# Tuning a minibinder against a Chryseobacterium DUF6630 protein

The target is a DUF6630 family protein from Chryseobacterium.

Target sequence: MEKYVEIIKLLVSNRDEMNSIIDGLIEIKSNPSLYEDTFFRMPDDSQDITWLAMVDILIESGYAFEIDWKEDYSTAKNQTEILLKNKSVSIDIEKDQDLYHLEAGSFFPLLNEKIEKSGYQLLNLDIDSDSYVSILVNNENINKLLSLDDRIKEYR

Starting binder: SRRKQRRLAALLAQMAALKQRYQVLMQQLKAAAGSSLSDGEFFRRRRSSSASDQSPEESALDSGMRETMQQFRVVLREYRAVLAQ

Modelled complex:
């Protein structure tokens, strides 16, 4: 539980919202059978219900986004702009025709290059699926986040 | 209230049905692709695939799965809104 609290503290700026997310996650960890019906991805043999719950809560709360493997750069750019705005960063991410032909796994590193001046970077939360879940992380906190769980990965 | 509880139960039933549909579509997609991989391995390998490499059947199943997931998220949002009332 301690690592989940650390992750949420590094991602959620509003104290009341941070505490609400942490309390909700503690409840799910303590009573997972009461909440299993609300998870789309059933935690089975290899799945961590607390990890999946955190990811779902972060997406619903506006601190992460999920895009399917077939979605394009335009969708990811728009979602990244939403996350940046939530951090009070106003940046006009370049519309780049060359990226329209790339698939999700290939364009995320390039998207990170385009937002480099913001002081933020997208990291992947691996949920063992054919989608990409992304969080926006202050560059100062990247190494700390990567050390907390091996399901937090850089886009390379 | 009894109305709230009936609404919550109906939404949970809708979510359960959507999860079942997703599982059926996924097994059909794995069969169409000739895959015996675990679900995790199958999905991880799709990340490195090109969408243009899918047959029309695979593409339709994939679209159905994405639509099912999107519908579940809509129902879940409603469920949480009713729960918070």
């Amino acid at each position: 539980m301690e690592k989940y609290v650390e992750i949420i503290k590094l991602l959620v700026s509003n104290r009341d919202e941070m505490n609400s997310i942490i309390d909700g996650l503690i409840e799910i960890k303590s009573n997972p059978s009461l909440y299993e019906d609300t998870f789309f991805r059933m935690p089975d043999d290899s799945q961590d219900i607390t990890w999946l719950a955190m990811v779902d809560i972060l997406i619903e709360s506006g601190y992460a986004f999920e895009i399917d493997w077939k979605e394009d750069y335009s969708t990811a750019k728009n979602q990244t702009e939403i996350l940046l705005k939530n951090k009070s960063v106003s940046i006009d991410i370049e519309k780049d025709q060359d990226l329209y032909h790339l698939e999700a796994g290939s364009f995320f590193p390039l998207l990170n290059e385009k937002i480099e001046k913001s002081g933020y970077q997208l990291l992947n939360l691996d949920i063992d699926s054919d989608s990409y879940v992304s969080i926006l992380v202050n560059n100062e906190n990247i190494n700390k986040l990567l050390s907390l769980d091996d399901r937090i990965k850089e886009y390379r | 209230s009894r109305r709230k509880q009936r609404r919550l139960a109906a939404l949970l039933a809708q979510m359960a049905a959507l999860k079942q549909r997703y599982q059926v579509l996924m097994q059909q997609l794995k069969a169409a692709a000739g895959s015996s991989l675990s679900d995790g391995e199958f999905f991880r390998r799709r990340r490195s695939s090109s969408a243009s490499d899918q047959s029309p059947e695979e593409s339709a199943l994939d679209s159905g799965m994405r639509e099912t997931m999107q519908q579940f998220r809509v129902v879940l949002r409603e469920y949480r809104a009713v729960l918070a009332q």

All structures and binding outcomes here come from computation rather than measurement.

## Around the target's Phe40 and Trp69

The first mutation, M69I, is classed as affinity-neutral in the prediction. The binder's Met69, on helix 3, rests against the target's Phe40, and isoleucine does the same. Elsewhere, binder Thr68 gains contact with Phe40, while binder Arg47 loses a hydrogen bond to the backbone of target Ser131. One hydrophobic side chain seems to serve as well as the other, and the starting design remains the incumbent, the best so far.

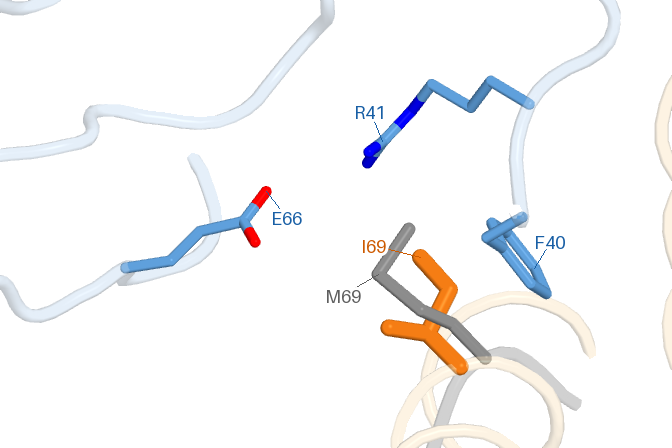
M69I, with the old side chain in gray, the new one in orange, and target residues Phe40, Arg41 and Glu66 in blue. These views use one predicted model apiece and draw its polar contacts as dashes; the discussion ignores those that don't recur across predictions.

S50R appears to have no effect on predicted binding. Ser50, in the loop between binder helices 2 and 3, only grazes the target's Trp69 and Glu103. Arginine could in principle pair with that glutamate, but its contact is just as marginal, so the serine stays.

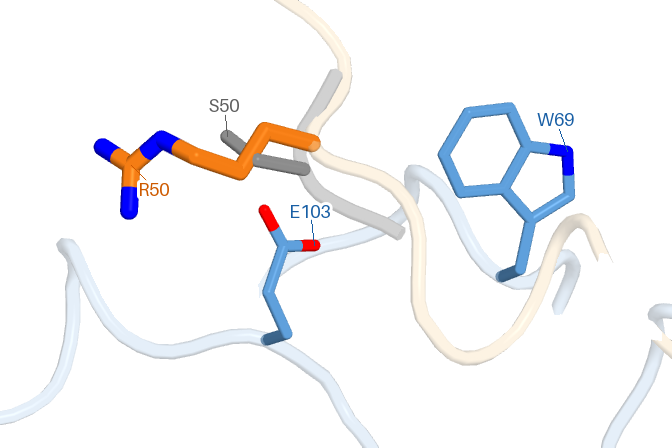
S50R beside target residues Trp69 and Glu103.

Applied to this binder, M69K yields a tighter predicted complex. Lysine keeps the contact with target Phe40 and adds a salt bridge to target Glu66. Other contacts shift too: binder Arg77 pairs with target Glu60, while binder Lys19 and Arg47 each lose a hydrogen bond to the target's backbone. Since isoleucine made no difference here, the likely advantage is that lysine offers both a hydrocarbon stem for the ring and a positive tip for the acid. This variant becomes the incumbent.

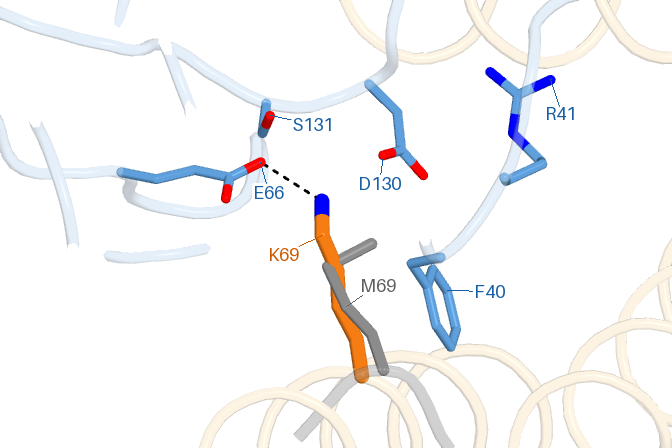
M69K with target residues Phe40, Arg41, Glu66, Asp130 and Ser131.

## Along the target's acidic side chains

Variant L12H has a predicted affinity similar to the incumbent's. Leu12, on binder helix 1, hardly reaches the target's Asp37, whereas histidine lies against it and forms a hydrogen bond. That bond may only repay the cost of taking both polar groups away from water. The mutation is not kept.

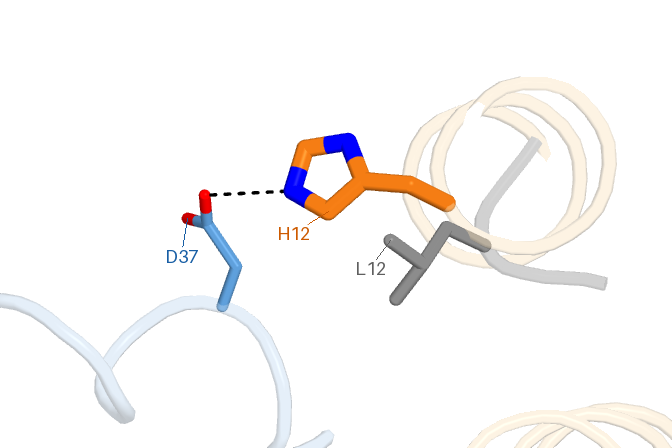
L12H next to target residue Asp37.

Computed against the incumbent, R46L comes out positive for binding. Arg46, on binder helix 2, touches the target's Trp69 and forms a salt bridge with its Asp130. Leucine keeps only the tryptophan contact. Around it, binder Ala51 takes over from Ser49 against Trp69, binder Arg47 gains a backbone hydrogen bond to target Tyr132, and binder Tyr22 meets target Arg41. A compact hydrophobic group may suit the indole ring and let its neighbors settle well enough to outweigh the lost salt bridge. R46L is carried forward with M69K.

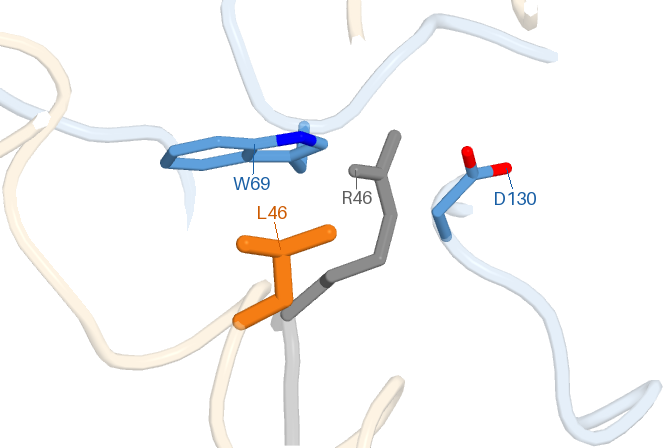
R46L with target residues Trp69 and Asp130.

With R77K, the modelled complex holds together about as before. In the current incumbent, Arg77 on binder helix 3 no longer has a stable partner on the target, and lysine finds none either. Exchanging one free positive charge for another plausibly changes little, and Arg77 is retained.

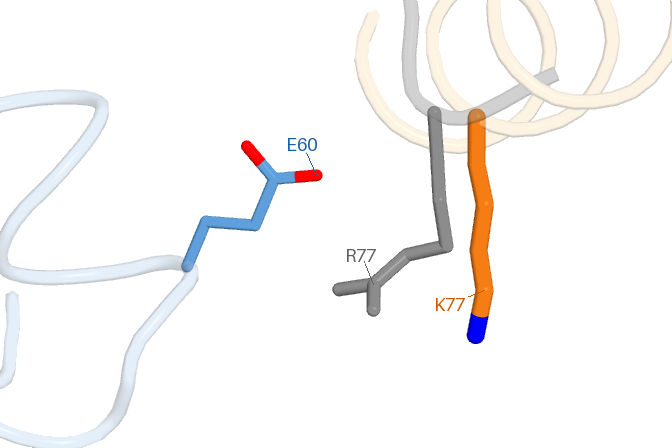
R77K and target residue Glu60.

## Binder helices 1 and 3

M26V is classed as affinity-enhancing in the prediction. Neither methionine nor valine at this helix 1 position makes lasting contact with the target. The only changes are losses elsewhere, between binder Tyr22 and target Arg41 and between binder Arg47 and target Asp130, so the contacts do not explain the gain. M26V joins the incumbent.

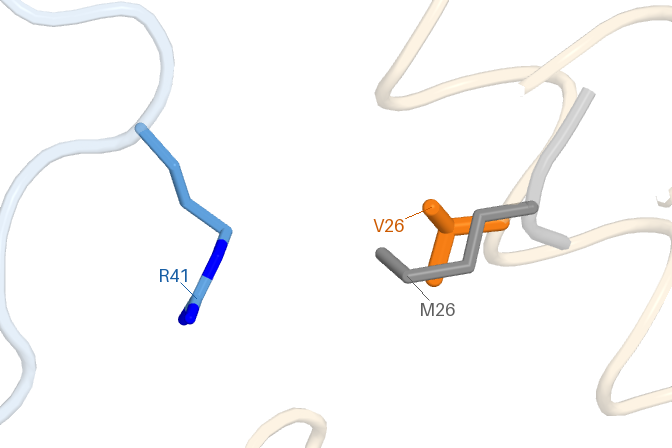
M26V and target residue Arg41.

R73I appears to leave predicted binding unchanged. Arg73, on binder helix 3, forms a salt bridge with target Glu66, while isoleucine has no consistent contact. The bridges from binder Lys69 to target Asp130 and from binder Arg80 to target Asp56 also disappear. Lys69 still pairs with Glu66, which may make the arginine dispensable. With nothing gained, the incumbent stands.

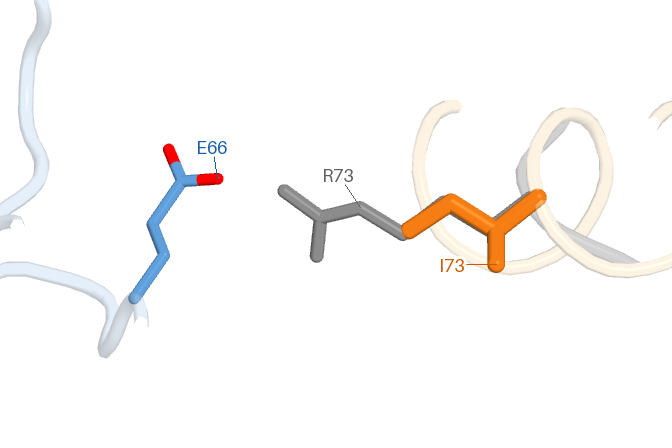
R73I beside target residue Glu66.

Introducing D62L yields a far looser binder in the prediction. Asp62, on binder helix 3, sits against the target's Trp69 and Lys70, with a hydrogen bond to the first and a salt bridge to the second. Leucine can make neither bond and scarcely brushes either residue. The losses spread: binder Arg47 gives up its Trp69 contact and its backbone hydrogen bond to target Tyr132, and binder Ala51 leaves Lys70.

Asp62 could be mistaken for a liability because it lies near the target's negatively charged Asp68 and Asp130. Its polar bonds seem to matter more than that repulsion, perhaps because they hold this whole region in place. The aspartate stays.

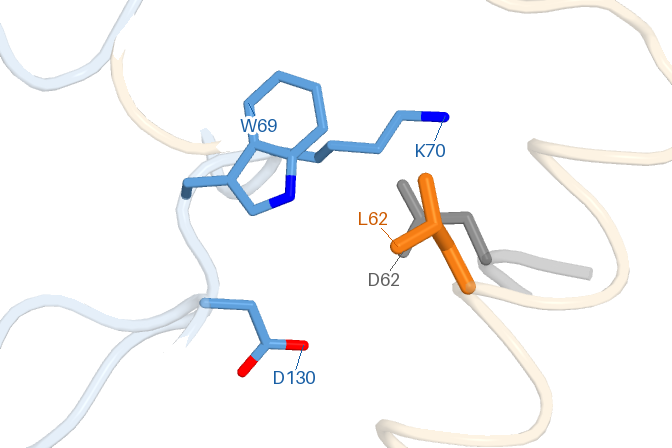
D62L with target residues Trp69, Lys70 and Asp130.

For variant L18V, computed affinity is similar to the incumbent's. Leu18, on binder helix 1, only skims the target's Phe40, and the shorter valine falls out of reach. There is probably little interaction to lose, and the mutation is set aside.

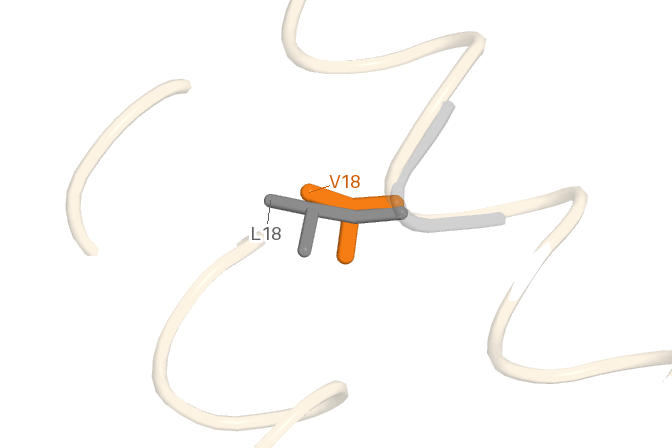
L18V, with no target residue close enough to be drawn.

Compared with the incumbent, Y22D is computed to be positive for binding. Tyr22, on binder helix 1, leans on the target's Phe40. Aspartate still touches that ring and adds a salt bridge to the adjacent target Arg41. Binder Thr68 also comes into contact with Phe40, while binder Lys69 loses its bridge to target Asp130. The new charge pair is the likeliest source of the gain, and an aromatic ring seems unnecessary at this position. Y22D is carried forward.

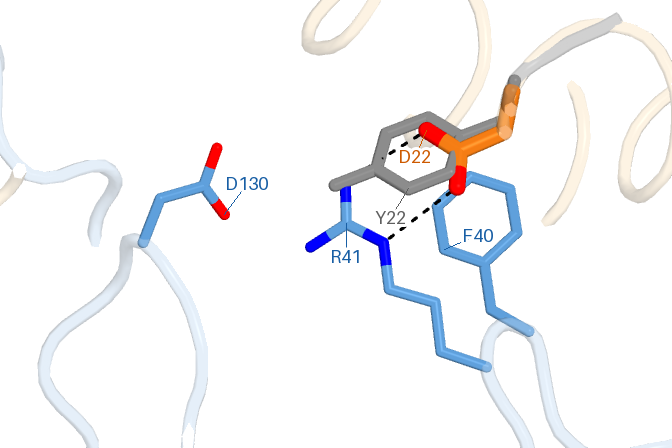
Y22D with target residues Phe40, Arg41 and Asp130.

## Binder helix 2 and the adjoining loop

After Q54E, the complex is predicted to stay about as strong as before. Gln54, in the binder's loop, touches target Trp69 and hydrogen-bonds to target Lys70. Glutamate keeps the ring contact and turns the hydrogen bond into a salt bridge. Lys70 already pairs with binder Asp62, so a second acid may add little. Gln54 stays.

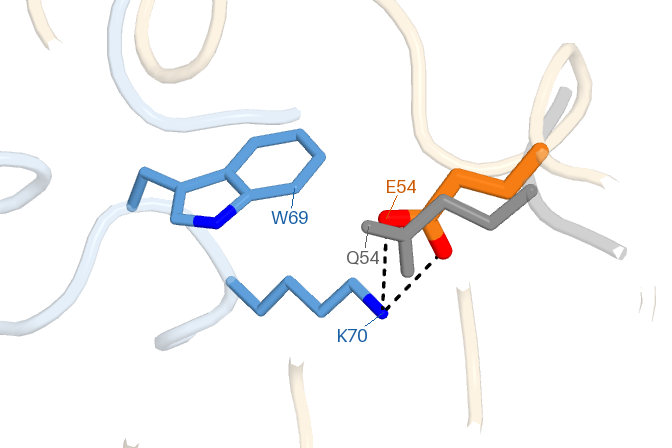
Q54E beside target residues Trp69 and Lys70.

The prediction classes A51R as affinity-neutral. Ala51, in the same loop, already contacts the target's Trp69 and Lys70. Arginine preserves both contacts and also reaches target Glu103, adding a backbone hydrogen bond. The cost of ordering a long, flexible side chain may cancel that benefit, and the incumbent is unchanged.

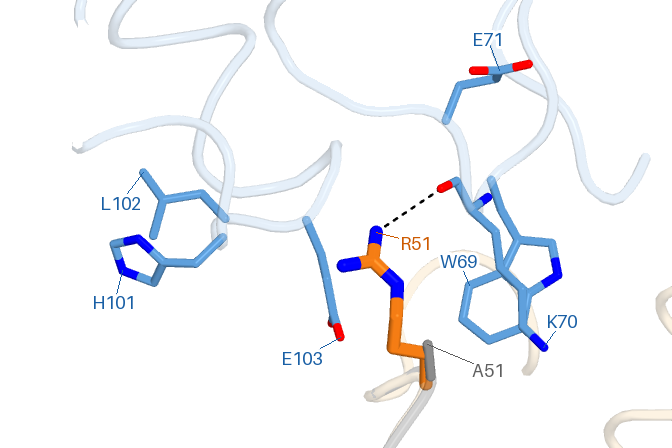
A51R among target residues Trp69, Lys70, Glu71, His101, Leu102 and Glu103.

L46I appears to make no difference to modelled binding. Both isomers lie against target Trp69 from binder helix 2, although binder Asp62 loses some packing against target Lys70. The position seems to accept a medium-sized aliphatic group with either branching pattern. Leu46 is retained.

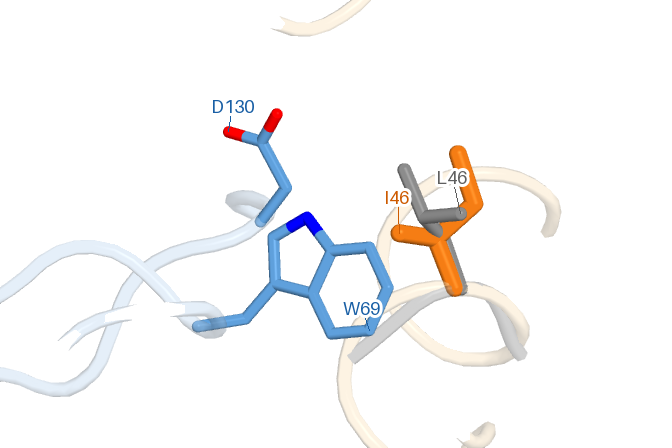
L46I with target residues Trp69 and Asp130.

Applied to the incumbent, R47F yields a looser predicted binder. Arg47, on binder helix 2, contacts the target's Trp69, Asp130 and Tyr132. It also makes a salt bridge to target Asp126, a hydrogen bond to the backbone of target Ser129, and a backbone hydrogen bond to Tyr132. Phenylalanine covers much the same surface and adds target Ser131, but all of those polar bonds vanish. Filling the space is apparently not enough beside this acidic loop, and the variant is dropped.

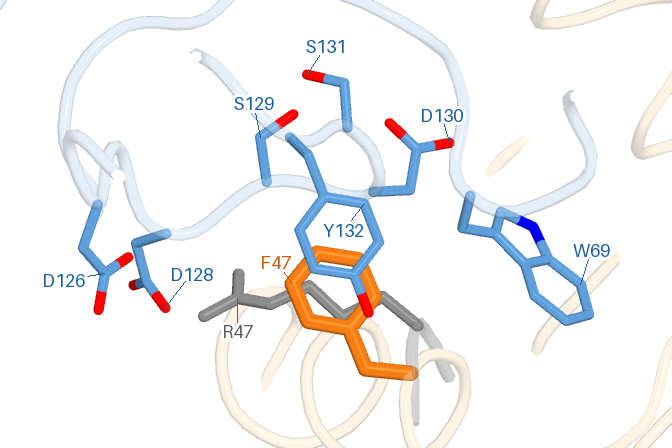
R47F with target residues Trp69, Asp126 and Asp128 through Tyr132.

Variant R47Y has lower predicted affinity than the incumbent. Tyrosine touches only the target's Ser131 and Tyr132, and its hydroxyl restores none of the arginine's polar bonds. Binder Asp62 also loses its salt bridge to target Lys70. Both aromatic replacements fall short, which suggests that the site depends on arginine's charge and hydrogen-bond donors. Arg47 stays.

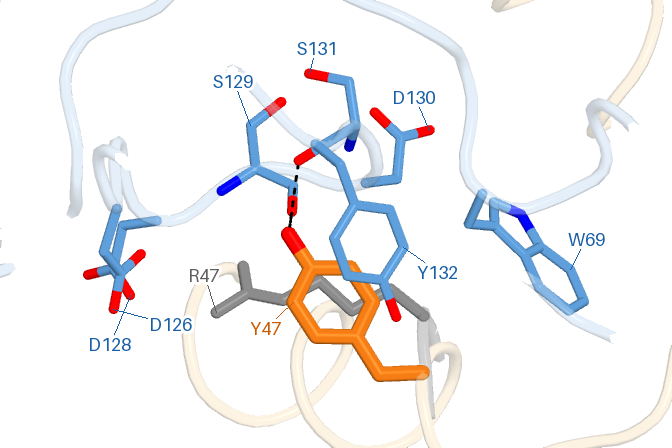
R47Y with target residues Trp69, Asp126 and Asp128 through Tyr132.

## The whole interface

The best design in the series combines Y22D, M26V, R46L and M69K. It is predicted to bind far better than the start, and its interface is modelled with confidence.

Final binder: SRRKQRRLAALLAQMAALKQRDQVLVQQLKAAAGSSLSDGEFFRRLRSSSASDQSPEESALDSGMRETKQQFRVVLREYRAVLAQ

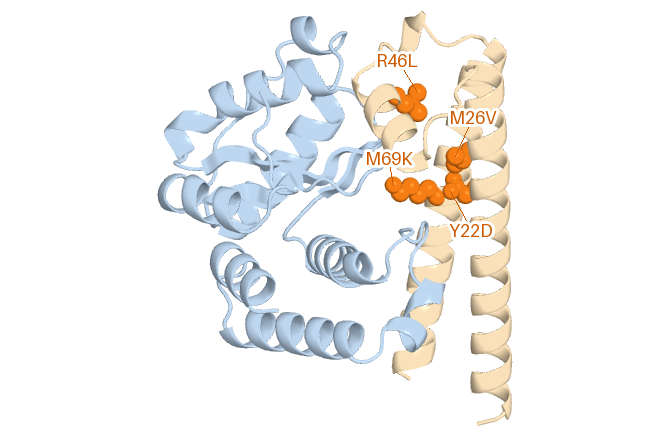
The final complex, with the target in pale blue, the binder in pale orange, and the side chains that differ from the start as orange spheres.

The predictions favor a binder that covers the target's Trp69 and Phe40 while pairing with the charges beside them. Around Trp69, they favor an aspartate at binder position 62 to bond with the ring and target Lys70, an arginine at 47 for target Asp126 and the nearby backbone, and leucine or isoleucine at 46. Around Phe40, they favor a lysine at binder position 69 to reach target Glu66 and an aspartate at 22 for target Arg41. Valine is preferred to methionine at binder position 26, for no evident reason. Binder Lys19, Phe43, Arg44, Phe72, Leu76 and Tyr79 also line the interface, though no variant tests them.

The changes to avoid, by these predictions, are replacing binder Asp62 or Arg47 with hydrophobic or aromatic groups. Extra polar contacts at binder positions 12 and 51, or an added charge at 54, bring no expected gain in affinity.